Engineer: A phenylalanine on a target helix meets a loop and two strands of our 91-residue minibinder. The target is L-dopachrome isomerase from Omphalotaceae.

Target sequence: MPTIDLKTNVPIQKTDQFILELSKLGADTLGKPEKFINVTVSTQPMTFQGTLDPAFQCTVTSLGNLDSASCARYSKAFFDHFEKTLGVKDDRGYM

Starting binder: MSAARRRFIARLRRELDAAEADPDATVVASREASLSSRDRRFTRGELAARAVDAFLSLLPEDLRRRLEMELGFGYRDGEHVLMITLRPRRS

Predicted structure:
């Protein structure tokens, strides 16, 4: 059973909606029925190198067999989603 | 195969053997890769694929069959980071 565990210091306004959207994204991206996906979201104050700059860590477990093409699709889907829903940008700008 | 790769594979085999014998041990190896490369030719998805390909290319086929992979998608210090974790494959 895949799990999606997001930890972030970015405030989330409508937590129920956010979790449900992430669950739907996970199901669509992983190609699994949504009832087989567990999503947890934890928001806490945290500093990173002495700042409160936005940060997150999303762990996706139980992915079964992986290849690089699947990893590329997963990376694009999850990072695009978090960029939209958490408002983060790639400061390095190298894409 | 380089000497560094041979040492890595030997370590991975030992860690996997130990993890298979110990139900409390769950991580065999992990690697982080920045997806904010200075090389502007590649998207984040392409960088992720290259990181996974590079990591998987280190693994003999017999080890690949004994392992499963988990992914972490992180953002910190203005940087997107991919984490790749290898665990014993369990049924």
């Amino acid at each position: 059973m895949p799990t999606i565990d997001l930890k972030t210091n970015v405030p989330i306004q409508k937590t129920d909606q956010f979790i449900l959207e992430l669950s739907k994204l996970g199901a669509d991206t992983l190609g699994k029925p949504e009832k087989f996906i567990n999503v947890t979201v934890s928001t806490q104050p945290m500093t990173f190198q002495g700042t409160l700059d936005p940060a997150f860590q999303c762990t996706v477990t139980s992915l079964g067999n992986l290849d690089s093409a699947s990893c590329a699709r997963y990376s694009k889907a999850f990072f695009d989603h978090f960029e939209k829903t958490l408002g983060v940008k790639d400061d390095r700008g190298y894409m | 195969m380089s000497a560094a790769r041979r040492r890595f594979i030997a370590r991975l085999r030992r860690e996997l053997d130990a993890a298979e014998a110990d139900p409390d041990a769950t991580v065999v190896a992990s690697r982080e890769a920045s997806l904010s490369s200075r090389d502007r030719r590649f998207t984040r998805g392409e960088l992720a694929a290259r990181a996974v390909d590079a990591f998987l290319s280190l693994l003999p086929e017999d080890l690949r069959r004994r392992l499963e992979m988990e992914l972490g998608f992180g953002y910190r210090d203005g940087e997107h980071v991919l984490m790749i974790t290898l665990r014993p494959r369990r049924s």

Analyst: That is target Phe79. Nearby, the binder's second strand pairs with a target strand, and its second helix lies against the target helix. All structures and binding effects here are computational judgments, not measurements.

Engineer: The starting binder is our current lead, and every mutation is on the binder. What about methionine in place of Gly45 and isoleucine in place of Tyr75?

Analyst: Predicted affinity falls. Met45 gains contact with target Ala72 and Lys76. Ile75 keeps the backbone pairing and still touches target Val88, but loses tyrosine's packing against target Pro54, Phe56 and Lys89, and its hydrogen bond to that lysine's backbone. Those losses may outweigh the gain.

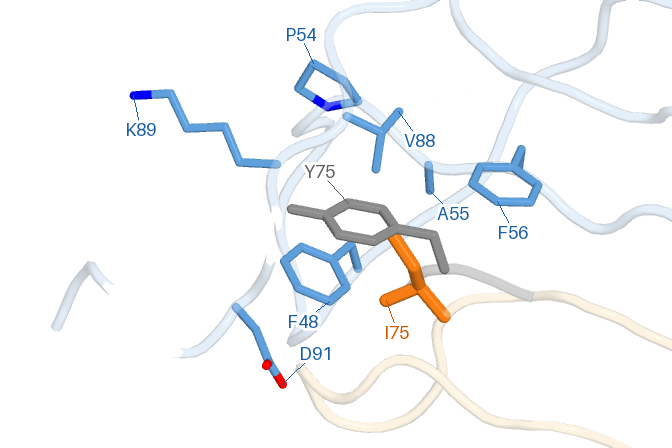
Isoleucine (orange) in place of Tyr75 (gray), with target Pro54, Phe56, Val88 and Lys89 in blue. The close-ups each come from a single predicted structure, whose polar contacts are dashed; the text counts only contacts that most of the models share.

Engineer: And isoleucine in place of Leu35, with aspartate in place of Glu70?

Analyst: Predicted affinity is about the same, so neither is kept. Position 35 still rests on target Phe79, and position 70 on target Thr61. Both mutations preserve the side chain's character, which probably explains the tolerance.

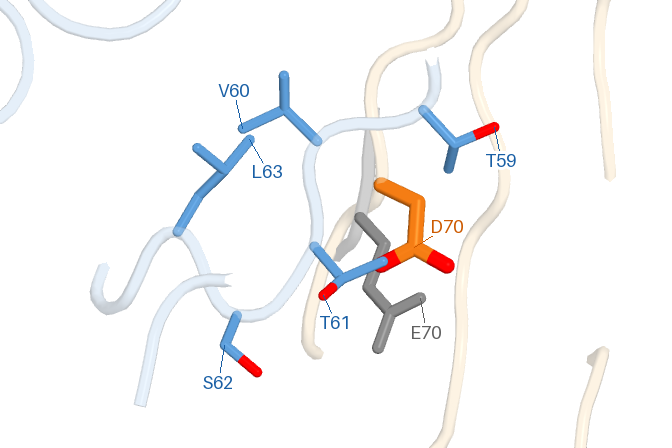
Aspartate in place of Glu70, beside target Thr59, Thr61 and Ser62.

Engineer: How about glutamine in place of Ser37 and aspartate in place of Val52?

Analyst: The mutant is predicted to bind far worse and cannot be placed reliably. Ser37 only grazes target Tyr94, whereas Val52 sits against target Ser68 and Cys71. Burying a charge between the helices is the likelier problem.

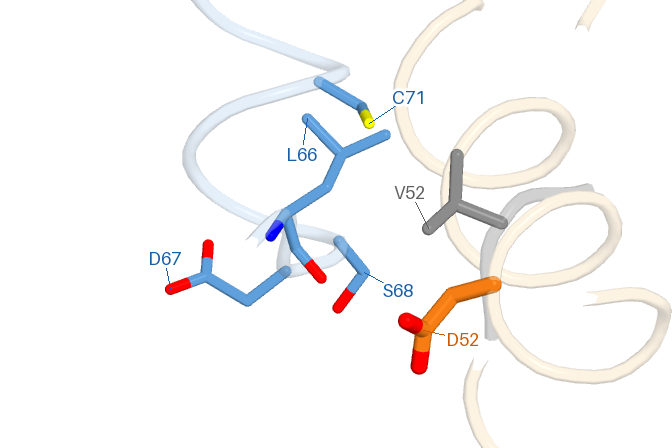
Aspartate in place of Val52, near target Ser68 and Cys71.

Engineer: What happens with glutamine in place of Ala48 and arginine in place of Phe73?

Analyst: Predicted affinity falls sharply, leaving no trustworthy pose. In the current lead, Phe73 nestles among target Cys58, Val60, Tyr74, Phe78 and Phe79, a greasy pocket that presumably suits a charge poorly. Glutamine could also crowd target Ala72 and Ser75, which Ala48 just brushes.

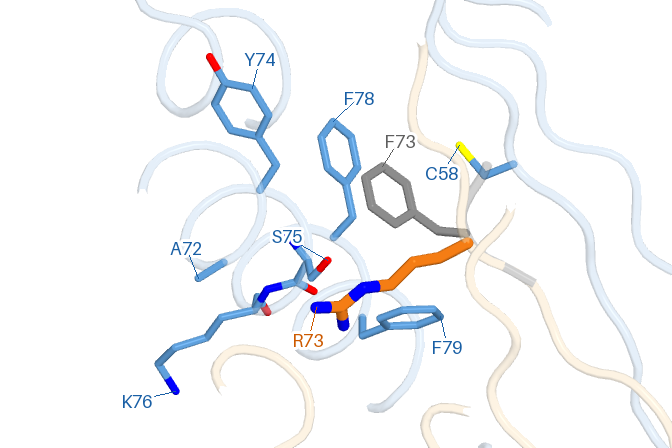
Arginine in place of Phe73, overlaid on the earlier pose with target Cys58, Phe78 and Phe79.

Engineer: Valine in place of Ala49, and serine in place of Asp77?

Analyst: It performs about equally in silico, and the current lead stays. Ala49 skims target Ala72, while Val49 reaches target Ser68. Ser77 trades a salt bridge with target Arg92 for contact with target Phe48, so that bridge seems dispensable or compensated.

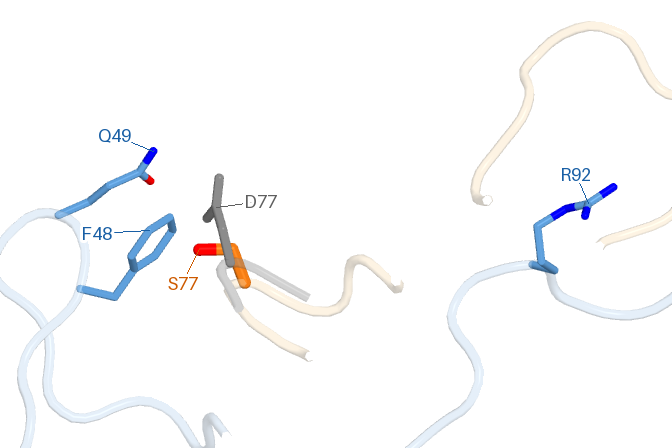
Serine in place of Asp77, with target Phe48, Gln49 and Arg92.

Engineer: What about methionine in place of Arg40 and alanine in place of Leu56?

Analyst: Predicted affinity is far lower, and the binder's placement is uncertain. Beforehand, Arg40 lies against target Tyr94 and Leu56 hardly reaches target Leu66. Such modest contacts don't explain so large a drop.

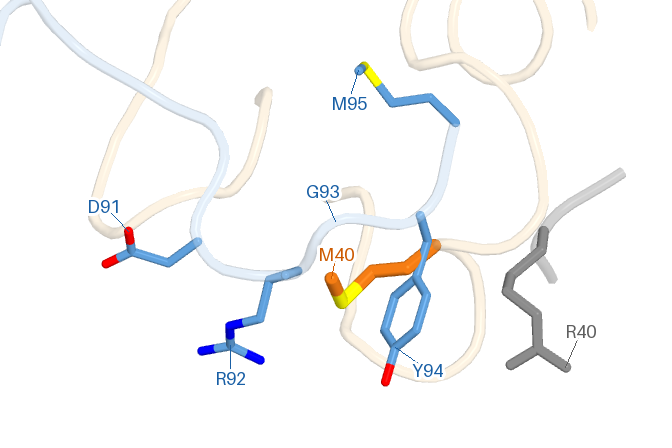
Methionine in place of Arg40, overlaid on the earlier pose near target Arg92 and Tyr94.

Engineer: Suppose we put valine in place of Asp39 and arginine in place of Leu71?

Analyst: That underperforms badly in silico, with no dependable pose. Asp39 has no stable target partner, but Leu71 pairs with the backbone of target Val60 and tucks against target Leu63, Cys71 and Tyr74. Arginine would probably have to shed water there with no opposite charge to compensate.

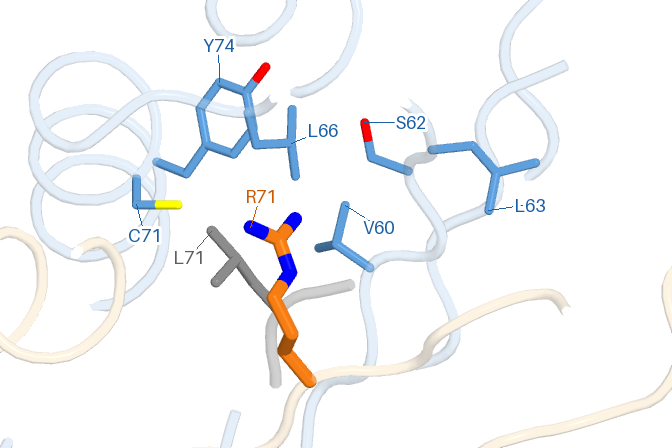
Arginine in place of Leu71, among target Val60, Leu63, Cys71 and Tyr74.

Engineer: And phenylalanine in place of both Arg38 and Arg76?

Analyst: Predicted affinity rises, making this the current lead. Phe38 meets target Tyr94, where Arg38 has no lasting contact. Phe76 keeps arginine's contact with target Phe48 and adds target Gln49, Ala55, Phe56 and Gln57. Uncharged rings plausibly suit these partly aromatic surfaces, but the pose also shifts, and neither mutation can take sole credit.

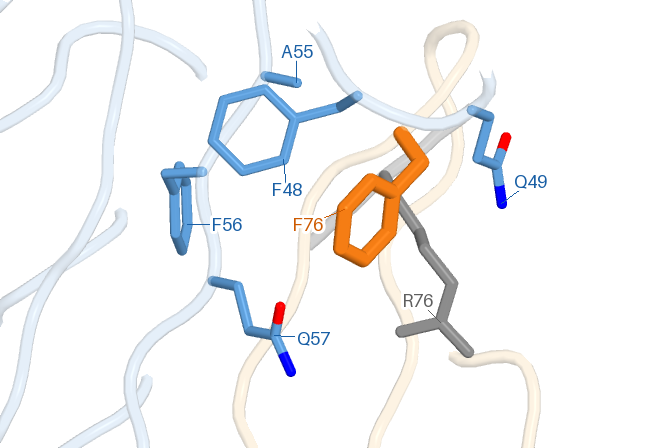
Phenylalanine in place of Arg76, with target Phe48, Gln49, Phe56 and Gln57.

Engineer: What does lysine in place of Arg40 do, alongside methionine in place of Phe73?

Analyst: It is predicted to bind worse. Position 40 goes from no steady contact to grazing target Gly93 and Met95. Met73 keeps target Phe78 and Phe79 but exchanges target Ser75 and Phe82 for packing with Cys58 and Val60. A flexible chain may fill this aromatic pocket less well than a ring.

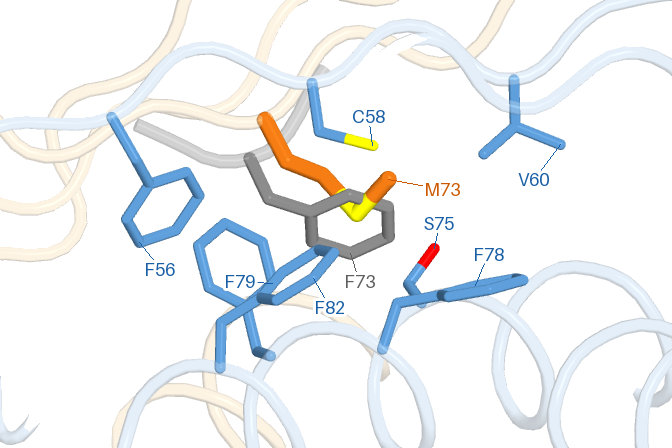
Methionine in place of Phe73, among target Phe78, Phe79 and Phe82.

Engineer: And methionine in place of Phe73 with valine in place of Leu56?

Analyst: Predicted affinity is lower again. Met73 makes the same exchange, while Val56 keeps target Ser68 but loses leucine's reach to target Cys71. The shared methionine is the natural suspect, although neither mutant isolates it.

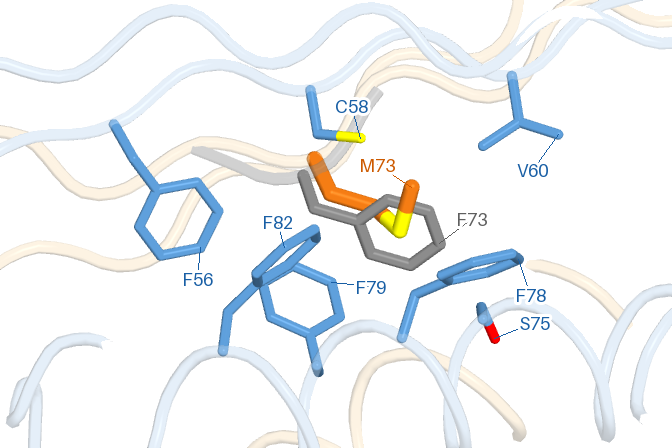
Methionine in place of Phe73, with target Cys58, Val60 and Phe79.

Engineer: How about threonine in place of Ser37 and valine in place of Phe76?

Analyst: Predicted affinity holds roughly steady, so the current lead stands. Neither residue at 37 engages the target consistently. Val76 retains only target Gln49 from the ring's broad footprint, suggesting that the extra packing matters less than it appears to.

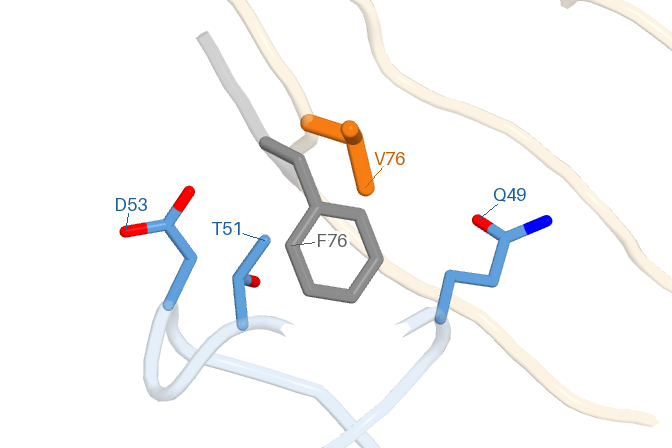
Valine in place of Phe76, with the earlier binder overlaid, near target Gln49, Thr51 and Asp53.

Engineer: Threonine in place of Phe38, and tyrosine in place of Arg44?

Analyst: This mutant underperforms in silico. Thr38 gives up target Tyr94 and merely brushes target Arg92. Tyr44 lies against target Asp90 and Arg92, losing arginine's contact with target Phe79 and salt bridge to target Glu83. Either the lost ring at 38 or the lost charge at 44 could be responsible.

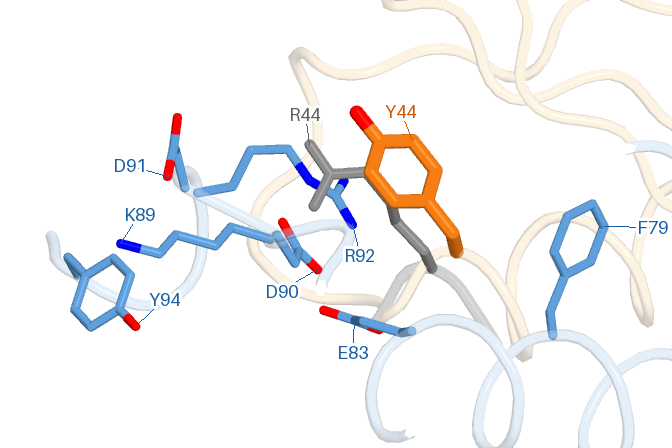
Tyrosine in place of Arg44, near target Phe79, Glu83, Asp90 and Arg92.

Engineer: What about alanine in place of Leu71 and leucine in place of Arg89?

Analyst: Predicted affinity falls steeply. Ala71 preserves the backbone bond to target Val60 but no longer reaches target Leu63 or Ser75, probably leaving a cavity. Leu89 loses arginine's hydrogen bond to the backbone of target Gly64, which may add to the cost.

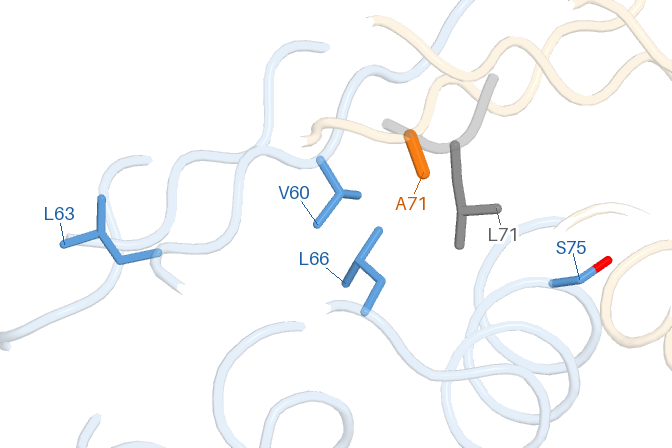
Alanine in place of Leu71, with target Val60, Leu63 and Ser75.

Engineer: And aspartate in place of Ser57, with leucine in place of Met69?

Analyst: It outperforms in silico and becomes the current lead. Position 57 still only skims target Ser68. Like methionine, Leu69 bonds to the backbone of target Leu63 and nestles against target Leu63, Leu66 and Cys71. Elsewhere, binder Arg44 gains a salt bridge to target Asp90, and binder Leu67 meets target Leu66. Leucine's lower flexibility might help, but the unchanged local contacts leave the cause open.

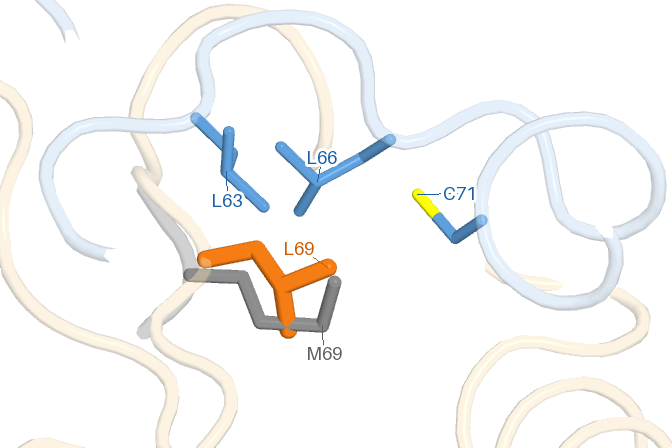
Leucine in place of Met69, against target Leu63, Leu66 and Cys71.

Engineer: What happens with histidine in place of Ser36 and alanine in place of Phe73?

Analyst: Predicted affinity is much lower. Position 36 has no regular target partner either way. Ala73 touches target Phe56 and Phe79 but loses target Ser75, Phe78 and Phe82. The binder shifts, and this residue's backbone bond moves from target Cys58 to Phe56. Emptying the pocket probably lets the strand slip.

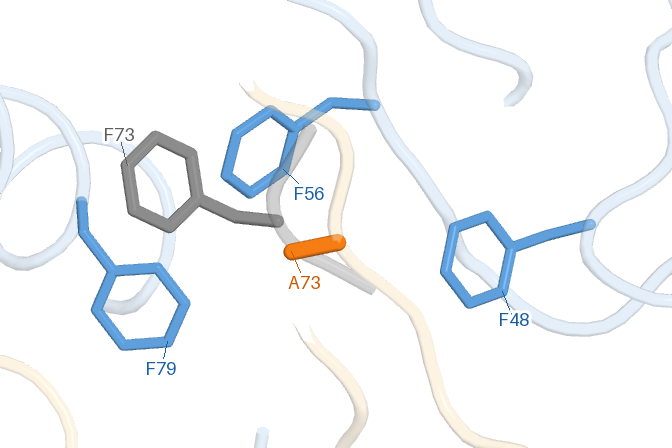
Alanine in place of Phe73, with the earlier binder overlaid, beside target Phe48, Phe56 and Phe79.

Engineer: Glutamate in place of Leu67, and aspartate in place of Leu69?

Analyst: That is predicted to bind far worse, and no credible pose emerges. Both leucines cover target Leu66, and Leu69 also meets target Leu63 and Cys71. Carboxylates likely match this oily patch poorly and may repel each other.

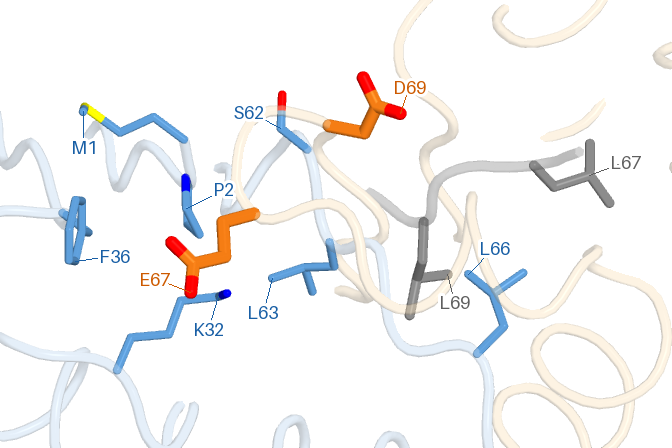
Glutamate in place of Leu67 and aspartate in place of Leu69, overlaid on the earlier pose near target Leu63 and Leu66.

Engineer: How about aspartate in place of Ala48 and alanine in place of Leu71?

Analyst: Predicted affinity falls a long way. Asp48 loses alanine's packing and backbone hydrogen bond with target Ser75, and Ala71 again lets go of target Leu63 and Ser75. The pose moves, separating binder Ala49 and Val52 from target Ala72. A cavity and a charge between the helices may both contribute.

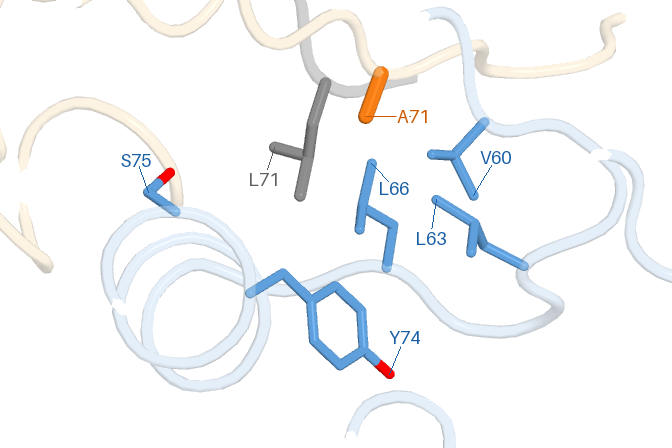
Alanine in place of Leu71, near target Val60, Leu63, Tyr74 and Ser75.

Engineer: Which design comes out best overall?

Analyst: The one with phenylalanine in place of Arg38 and Arg76, aspartate in place of Ser57, and leucine in place of Met69. Its predicted affinity is far higher than the starting binder's, and its interface is modelled with confidence.

Final binder: MSAARRRFIARLRRELDAAEADPDATVVASREASLSSFDRRFTRGELAARAVDAFLDLLPEDLRRRLELELGFGYFDGEHVLMITLRPRRS

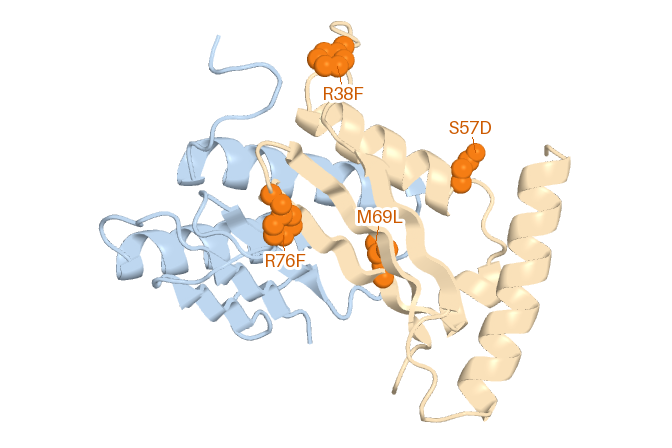
The final complex, with the target pale blue, the binder pale orange and the side chains that differ from the start as orange spheres.

Engineer: So what does this target want from a binder?

Analyst: The predictions favor a strand that pairs with the backbone of target Phe56, Cys58, Val60 and Leu63 and carries large hydrophobic side chains. On the binder, that means leucines at 67, 69 and 71 for the patch around target Leu63 and Leu66, phenylalanine at 73 for the aromatic pocket, and tyrosine at 75 for packing and hydrogen bonding.

On the binder's helix, they favor small Ala48, nonpolar Val52 and Leu56, and Arg44 within reach of the target's acidic residues. Phenylalanine appears to suit binder position 38, while 76 accepts phenylalanine or valine. Because the mutations come in pairs, these individual preferences are inferences. The predictions argue most strongly against putting charges into the nonpolar contact face or shrinking binder Leu71 or Phe73 to alanine.